Mutating an antibody Fv against a Mesorhizobium Nudix hydrolase

The starting design is an antibody Fv bound in the model to a Nudix hydrolase domain-containing protein from Mesorhizobium. Its heavy chain (HC) lies mainly against helices, while its light chain (LC) reaches a neighboring loop and strand. Every structure, gain, loss and tie described here is computed, not measured.

Target sequence: MLEAALVTDRSPSETLTHAGGVVYRSRDGSVEFLLVTARRQPGEWVLPKGHIEEGEQPDQAAVREVEEEAGVRTRVVRPLGDLELVVYGQPQRIAFFLMLAAGDGEDREGRRFGWFGLEEALSRITFAESRELIARAAGLLEKAR

Starting Fv: VH: QVQLVQSGAEVKKPGESVKVSCKASGYTFTYHDLHWVRQAPGQGLEWMGWIVPLIGLTQYNEKFKGRVTITADKSTSTAYMELSSLRSEDTAVYYCARLSNLYGYWGQGTTVTVSS VL: DIQMTQSPSSLSASVGDRVTITCKASQNILNYLAWYQQKPGKAPKLLISSASKLQSGVPSRFSGSGSGTDFTLTISSLQPEDFATYFCQQNYSPPWTFGQGTKVEIK

Predicted starting complex, target first:
């Protein structure tokens, strides 16, 4: 179960453990966002994210995890902020990035993925912190136009 | 620096409606959900619903379904809660709040008194 | 709907006492639990988020613990300004629900 915390500064003993992204693409003049099903709660839609591996930078981990989970190649556009999740009693500090999709997706790791317009993405996401990241991404993308 | 400033107290009769405003400042209004919670005298807190101001997406507590309407005006960073068909049991302090599993910012509250 | 049940409904304690308030959820809510303090005539004030995360500016005598269905707020050494009502609140699933409150009175 994913629960995200938007964090502006780090506690002295915490480091990033995970990285993920708000991945977007343009379709027919509108923006769509990538969601994946939660592994342990398959009826829930979440942002793609995963462990940062040894020797890996957070942005590299986000790109790798999106490709692993949904088969989508991406590039990082900018950081969106760090979130603190507690997943089955284990804290995760997650760096999130705004990411542009560059390829087609495919189901991976027994997870399903979907591309959703802004309203549907916001409606499907359960947790406020993830919804705030999507809203922030949408606002930044609107300003960039 | 997050502030939620609500409209003033209201006295209403049964059957009327009330519309409470909540002006937000100190953050980007469209990036965060806004909730409405009420508290009757001597009672606990009761969640009424929330809105995603960016697109006007709402969800309501089913207890209030059909009587509560939550809206937002992005241009003024102001949310509104309207409660219709008022009864004496609706006498309460009504709060707007920016809530999550990480934070809780509350308006000062708006007292609504429903009496005949 | 997820019911939140607090215990006790009220208590009296002396300055310096250790105070413990419990909150039970009717189903697993992971760590999606907040503790609020409310004084008469004021809006609730968030003390603890995510079951155990102390909010900025909240004295360290407050702590929260638990996950799943059973949660505890502890005040390690009660102070005169801690006279208030305390509520737990789940934010796991709508409707967001609050415990009925625990009134803490200073002897």
């Amino acid at each position: 179960m994913l629960e995200a915390a938007l964090v502006t500064d780090r506690s002295p003993s915490e480091t990033l453990t995970h990285a993920g992204g708000v991945v977007y693409r343009s379709r027919d003049g509108s923006v769509e966002f990538l969601l994946v099903t939660a592994r342990r709660q398959p009826g829930e839609w979440v942002l793609p994210k995963g462990h940062i591996e040894e020797g890996e930078q957070p942005d590299q981990a986000a790109v790798r995890e999106v490709e692993e989970e949904a088969g989508v190649r991406t590039r990082v556009v900018r950081p969106l902020g760090d979130l603190e999740l507690v997943v089955y009693g284990q804290p995760q500090r997650i760096a999130f990035f705004l990411m542009l999709a560059a390829g087609d997706g495919e189901d991976r790791e027994g997870r399903r993925f979907g591309w959703f317009g802004l309203e549907e993405a916001l409606s499907r996401i359960t947790f406020a912190e993830s919804r705030e990241l999507i809203a922030r991404a949408a606002g930044l993308l609107e300003k960039a136009r | 620096q997050v502030q939620l400033v609500q409209s003033g107290a209201e006295v209403k009769k049964p059957g009327e409606s009330v519309k409470v405003s909540c002006k937000a400042s100190g953050y980007t209004f469209t990036y965060h959900d806004l909730h409405w919670v009420r508290q009757a005298p001597g009672q606990g807190l009761e969640w009424m619903g929330w809105i995603v101001p960016l697109i006007g997406l709402t969800q309501y507590n089913e207890k209030f379904k059909g009587r509560v309407t939550i809206t937002a005006d992005k241009s003024t960073s102001t949310a509104y809660m309207e409660l219709s068909s008022l009864r004496s049991e609706d006498t309460a302090v009504y709060y707007c709040a920016r809530l999550s599993n990480l934070y809780g910012y509350w308006g000062q509250g708006t007292t609504v008194t429903v009496s005949s | 709907d997820i019911q939140m049940t607090q215990s006790p409904s009220s208590l009296s304690a002396s300055v310096g006492d250790r105070v413990t308030i419990t909150c039970k959820a009717s189903q697993n809510i992971l760590n999606y639990l907040a503790w609020y303090q409310q004084k008469p005539g004021k809006a609730p004030k968030l003390l603890i988020s995510s079951a155990s995360k102390l909010q900025s500016g909240v004295p360290s005598r407050f702590s929260g613990s638990g996950s799943g269905t059973d949660f505890t707020l502890t005040i390690s050494s009660l102070q005169p300004e801690d006279f208030a009502t305390y509520f737990c609140q789940q934010n796991y699933s709508p409707p967001w629900t609050f415990g009925q409150g625990t009134k803490v009175e200073i002897k």

Numbering is sequential along each chain. Antibody residues carry HC or LC, and unlabelled residues belong to the target. At the outset, HC Asp33 and HC Trp50 meet Arg131, HC His32 and HC Tyr103 hydrogen-bond to Glu132, and aliphatic CDR-H2 side chains rest on Leu118, Leu122 and Ala135. LC Lys53 pairs with Glu84. Each variant is made from the current lead, initially this design.

LC Tyr32, in CDR-L1, rests against Phe127. Does the LC Y32R variant show enhanced affinity over the starting design?

Prediction: Yes, greatly enhanced, and it becomes the current lead. The arginine keeps the Phe127 contact and adds a salt bridge to Glu129. The pose shifts, and HC Asn101 loses its backbone hydrogen bond to Glu129. Arginine probably suits this spot because it can lie along an aromatic ring while offering its charge to an acid.

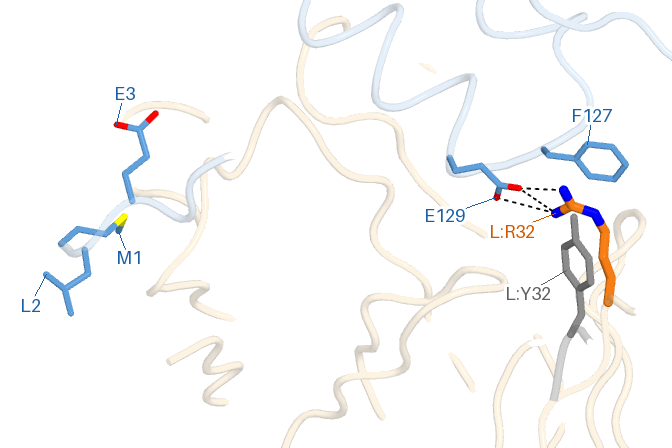
LC Y32R near target Phe127 and Glu129, with the old side chain gray, the new one orange and target residues blue. Throughout, dashed lines are the polar contacts of just the one model drawn; the text follows the consensus of the predictions, so the two can differ.

HC Tyr31 in CDR-H1 lies on Ala135 and Arg136, and HC Leu57 in CDR-H2 on Leu122 and Ser123. How should HC Y31N with HC L57F rank against the current lead?

Prediction: Far below it. No reliable bound arrangement emerges. Asparagine may cover too little of the helix, or phenylalanine may crowd its neighbors, but the pair cannot be separated.

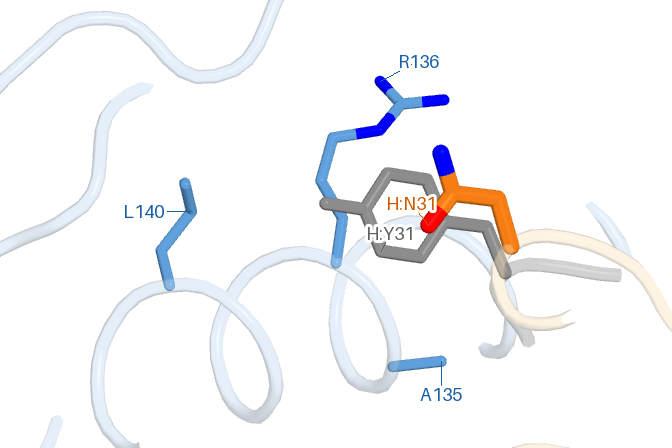
HC Y31N near target Ala135, Arg136 and Leu140, laid onto the earlier design's pose.

LC Arg32 contacts both Phe127 and Glu129. Compared with the current lead, does LC R32F improve binding?

Prediction: No, binding declines sharply, and the model cannot place the antibody with confidence. Phenylalanine cannot pair with Glu129, which suggests that covering Phe127 is not enough.

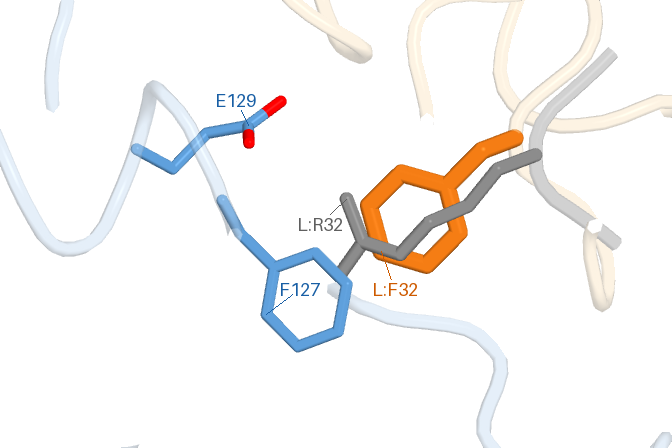
LC R32F beside target Phe127 and Glu129.

LC Leu30, in CDR-L1, only grazes Gln41. Can LC L30A out-bind the current lead?

Prediction: No, it roughly ties and is not kept. The alanine brushes Met1, and HC Leu102 picks up Leu6. The LC leucine seems to contribute little at this stage.

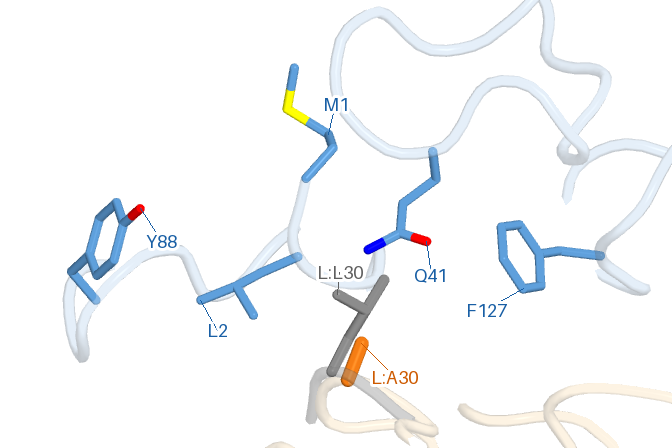
LC L30A with target Met1, Gln41 and Tyr88.

HC Tyr27 in CDR-H1 skims Glu3. In CDR-H3, HC Leu99 lightly touches Ala128, and HC Ser100 does the same to Ala128 and Glu132. Do HC Y27H, HC L99M and HC S100R together do anything to binding?

Prediction: Yes, they weaken it severely, leaving no trustworthy pose. Arginine might be too large, or repelled by nearby Arg131, though no mutation can be singled out.

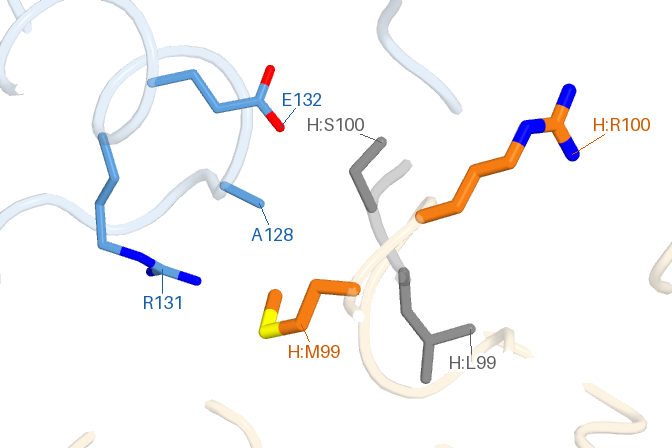
HC S100R and HC L99M near target Ala128, Arg131 and Glu132.

HC Thr28 in CDR-H1 hydrogen-bonds to Glu3, HC Leu102 in CDR-H3 sits against Leu85, and LC Asn28 in CDR-L1 has no lasting contact. Do HC T28W, HC L102W and LC N28V enhance affinity over the current lead?

Prediction: No, it is greatly diminished, and the placement becomes uncertain. Tryptophan may be too bulky at either HC site, but the cause is unresolved.

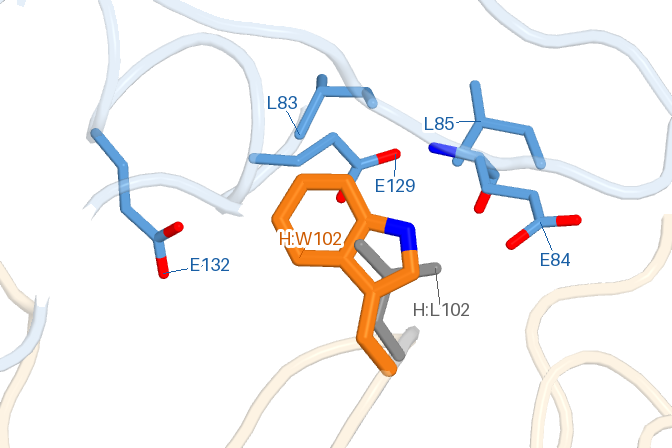
HC L102W near target Leu83, Leu85 and Glu129, laid onto the earlier design's pose.

HC Asp33, in CDR-H1, forms a salt bridge with Arg131. Where should HC D33W rank against the current lead?

Prediction: Far below it, with no dependable model of the complex. Replacing a small acid with a large neutral ring probably both removes Arg131's partner and crowds the site.

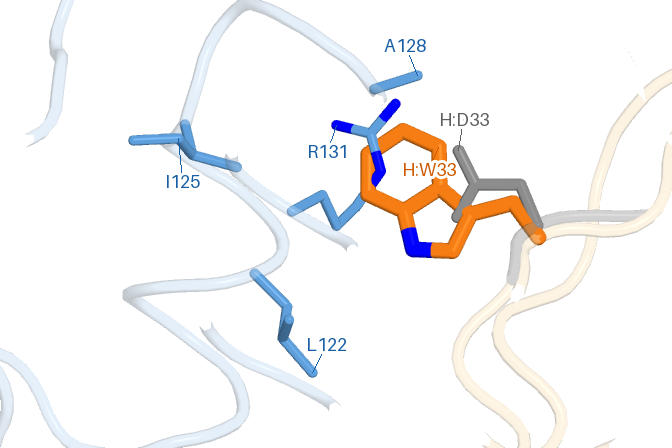
HC D33W near target Ala128 and Arg131, laid onto the earlier design's pose.

HC Tyr27 and HC Leu99 make only glancing contacts, whereas LC Tyr92 in CDR-L3 hydrogen-bonds to Gln41 and Glu44 and leans on Glu44 and Phe127. Do HC Y27W, HC L99Y and LC Y92T improve on the current lead?

Prediction: No, binding declines. Neither new aromatic holds a contact, and the threonine merely brushes Thr126, although HC Asn101 regains its bond to Glu129. Losing the link to Glu44 is one plausible cause.

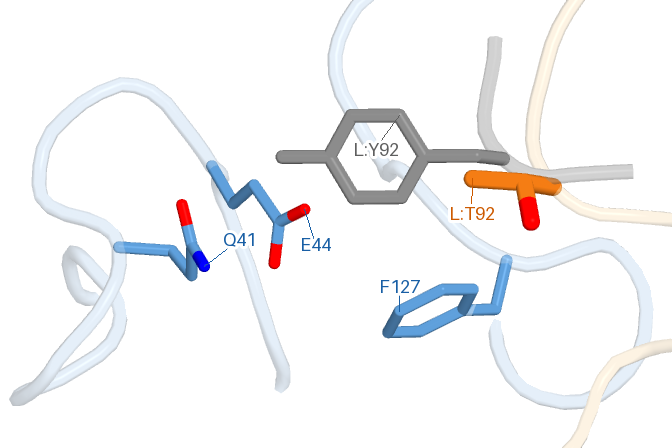
LC Y92T with target Gln41, Glu44 and Phe127.

HC Tyr27 sits just within reach of Glu3. Can HC Y27F alone out-bind the current lead?

Prediction: No, it is about level, and the lead stands. The phenylalanine makes no persistent contact, so the hydroxyl and the touch on Glu3 appear dispensable.

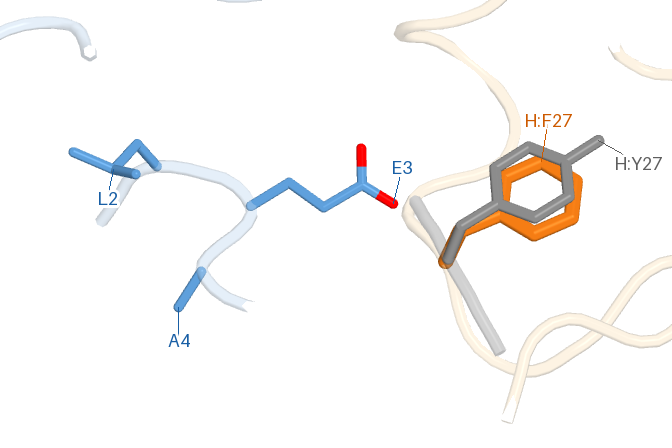
HC Y27F near target Leu2, Glu3 and Ala4.

HC Val52, in CDR-H2, scarcely reaches Leu122 and Arg131, while LC Tyr92 engages Gln41, Glu44 and Phe127. Does HC V52L with LC Y92R change binding?

Prediction: Yes, it strengthens it, and both mutations enter the current lead. The leucine settles against Leu122 and Arg131, and the arginine trades the tyrosine's contacts for a salt bridge to Glu44. HC Ile55 loses Leu118 and HC Leu57 loses Ser123. Better filling, charge pairing or both could explain the gain.

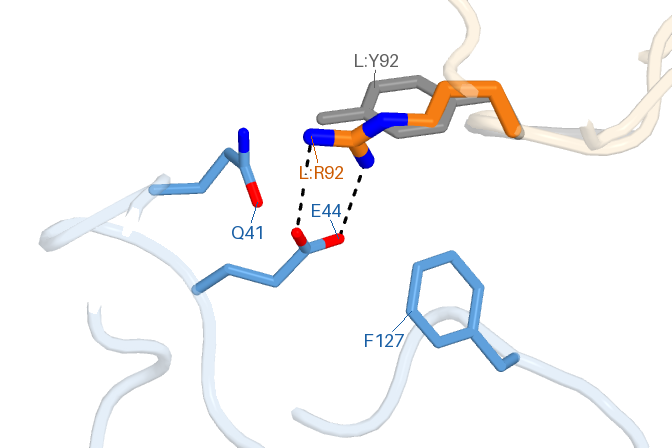
LC Y92R with target Gln41, Glu44 and Phe127.

HC Asp33 pairs with Arg131, HC Ile55 in CDR-H2 lies against Glu119 and Leu122, and LC Asn31 in CDR-L1 hydrogen-bonds to the Val86 backbone. Do HC D33E, HC I55V and LC N31E enhance affinity over the current lead?

Prediction: Yes, enhanced, and all three are carried forward. HC Glu33 keeps the salt bridge and adds Ala128, while HC Val55 contacts Leu118 and Leu122. LC Glu31 stretches along Val86, Val87 and Tyr88 and hydrogen-bonds to the backbone of Tyr88 and Gly89. HC Leu57 recovers Ser123, and LC Lys53 presses against Glu84. The glutamates' longer reach may help, though the credit is shared.

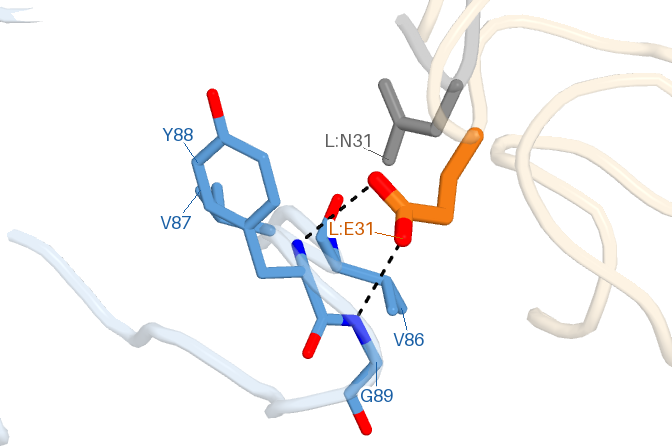
LC N31E beside target Val86, Val87, Tyr88 and Gly89.

LC Lys53, in CDR-L2, forms a salt bridge with Glu84, as LC Arg92 does with Glu44. How should LC K53N with LC R92N rank against the current lead?

Prediction: Below it. The asparagines only graze Val86 and Gln41, respectively. LC Arg32 also loses its bridge to Glu129, and LC Glu31 loosens from Tyr88 and Gly89 while pairing with Arg40. Small gains elsewhere apparently cannot offset the lost pairing with the target's acids.

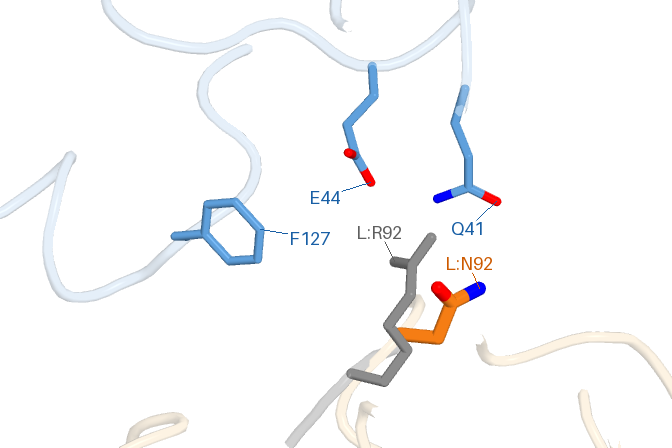
LC R92N with target Gln41, Glu44 and Phe127.

HC Glu33 contacts Ala128 and pairs with Arg131, and HC Leu102 now rests on Glu129. Does HC E33A with HC L102N improve binding over the current lead?

Prediction: No, binding declines. The alanine has no stable contact, and the asparagine just skims Glu84. This fits a need for an acid opposite Arg131, although losing the leucine's packing may also matter.

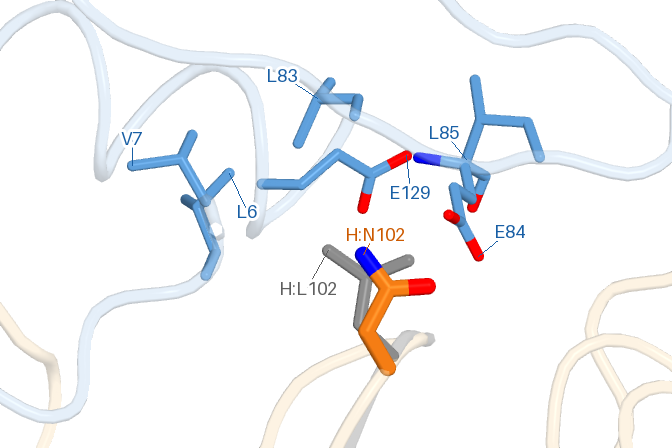
HC L102N near target Glu84, Leu85 and Glu129.

LC Glu31 runs along Val86 to Gly89, and LC Arg32 engages Phe127 and Glu129. Can LC E31I with LC R32F out-bind the current lead?

Prediction: No, it falls far short. The isoleucine retains only Val86 and the phenylalanine only Phe127. LC Ser50 and LC Lys53 lose packing on the strand, while HC Ser100 and HC Asn101 gain hydrogen bonds to Glu129. Nonpolar side chains cannot make the old polar bonds, and LC R32F alone was already costly.

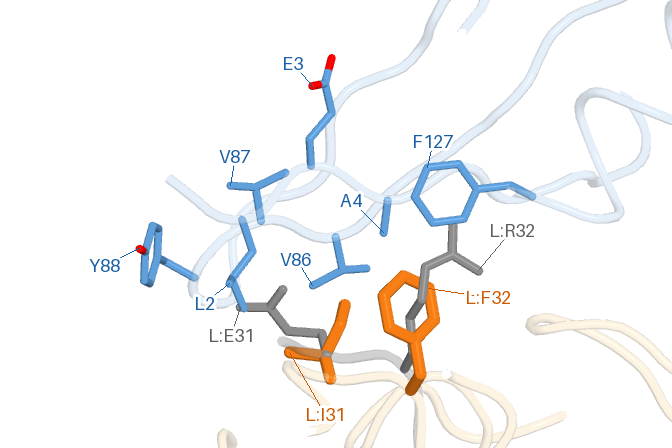
LC E31I and LC R32F with target Val86, Tyr88 and Phe127.

HC Asn101, in CDR-H3, lightly touches Leu85 and Glu129. LC Glu31 holds the backbone of Tyr88 and Gly89, and LC Lys53 pairs with Glu84. Do HC N101S, LC E31N and LC K53R affect binding?

Prediction: Yes, they weaken it. The serine hydrogen-bonds to Glu129, and the arginine keeps the Glu84 bridge while adding Arg10 and Val86. LC Asn31, however, retreats to the Val86 backbone. That lost reach is a likely cause, though it is not tested alone.

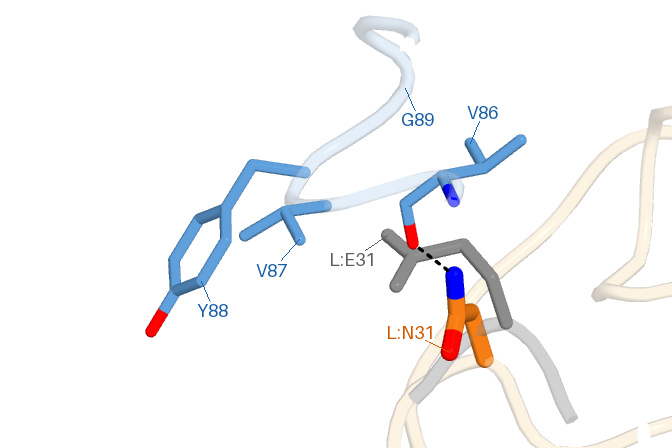
LC E31N beside target Val86, Val87, Tyr88 and Gly89.

HC Trp50, in CDR-H2, lies against Arg131. Does HC W50D show enhanced affinity over the current lead?

Prediction: No, greatly diminished. Despite its complementary charge, the aspartate makes no lasting contact. It is probably too short, and it gives up the broad ring that can support an arginine.

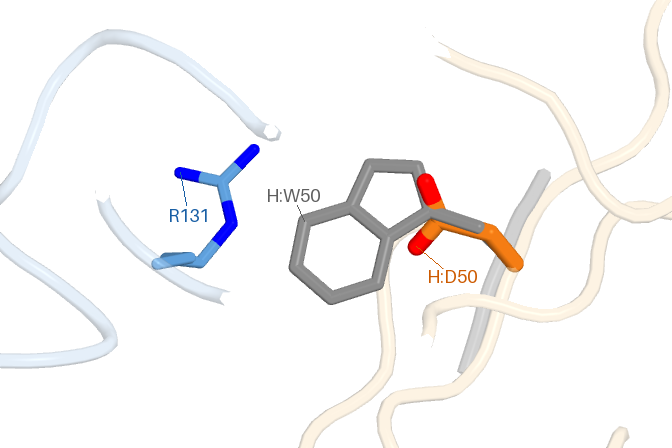
HC W50D beside target Arg131.

The best design overall carries HC D33E, HC V52L, HC I55V, LC N31E, LC Y32R and LC Y92R. It is predicted to bind far better than the start, with a confidently modelled interface.

Final Fv: VH: QVQLVQSGAEVKKPGESVKVSCKASGYTFTYHELHWVRQAPGQGLEWMGWILPLVGLTQYNEKFKGRVTITADKSTSTAYMELSSLRSEDTAVYYCARLSNLYGYWGQGTTVTVSS VL: DIQMTQSPSSLSASVGDRVTITCKASQNILERLAWYQQKPGKAPKLLISSASKLQSGVPSRFSGSGSGTDFTLTISSLQPEDFATYFCQQNRSPPWTFGQGTKVEIK

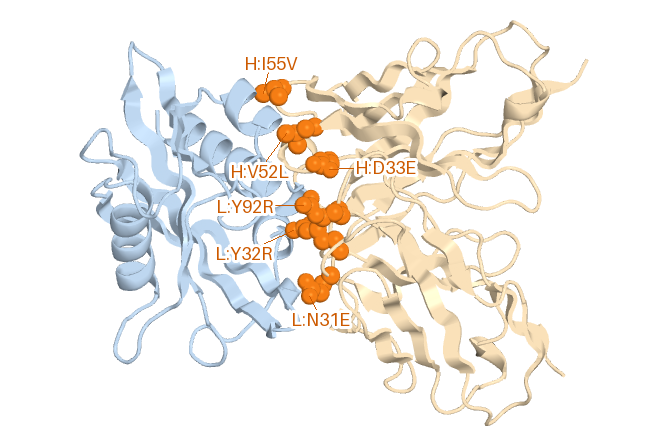
The final complex, with the target pale blue, the antibody pale orange and side chains that differ from the start as orange spheres.

For this target, the predictions favor long, positively charged side chains facing its acids. The clearest case is LC Arg32 at Phe127 and Glu129. LC Arg92 at Glu44 and LC Lys53 at Glu84 fit the pattern, on evidence from combined mutations. Arg131 is best served by an acid at HC 33 together with tryptophan at HC 50.

The favored design also has glutamate at LC 31 reaching the Tyr88 and Gly89 backbone, and aliphatic side chains at HC 52, 54, 55 and 57 covering the helical patch around Leu122 and Ala135. HC Tyr31 and HC Leu102 add packing, while HC His32 and HC Tyr103, never mutated, hydrogen-bond to Glu132. HC 27 and LC 30 tolerated phenylalanine and alanine without predicted gain.

The predictions argue against neutralizing the salt-bridging positions, putting bulk at HC 33, or trading the HC 50 ring for a short acid simply because an arginine is nearby.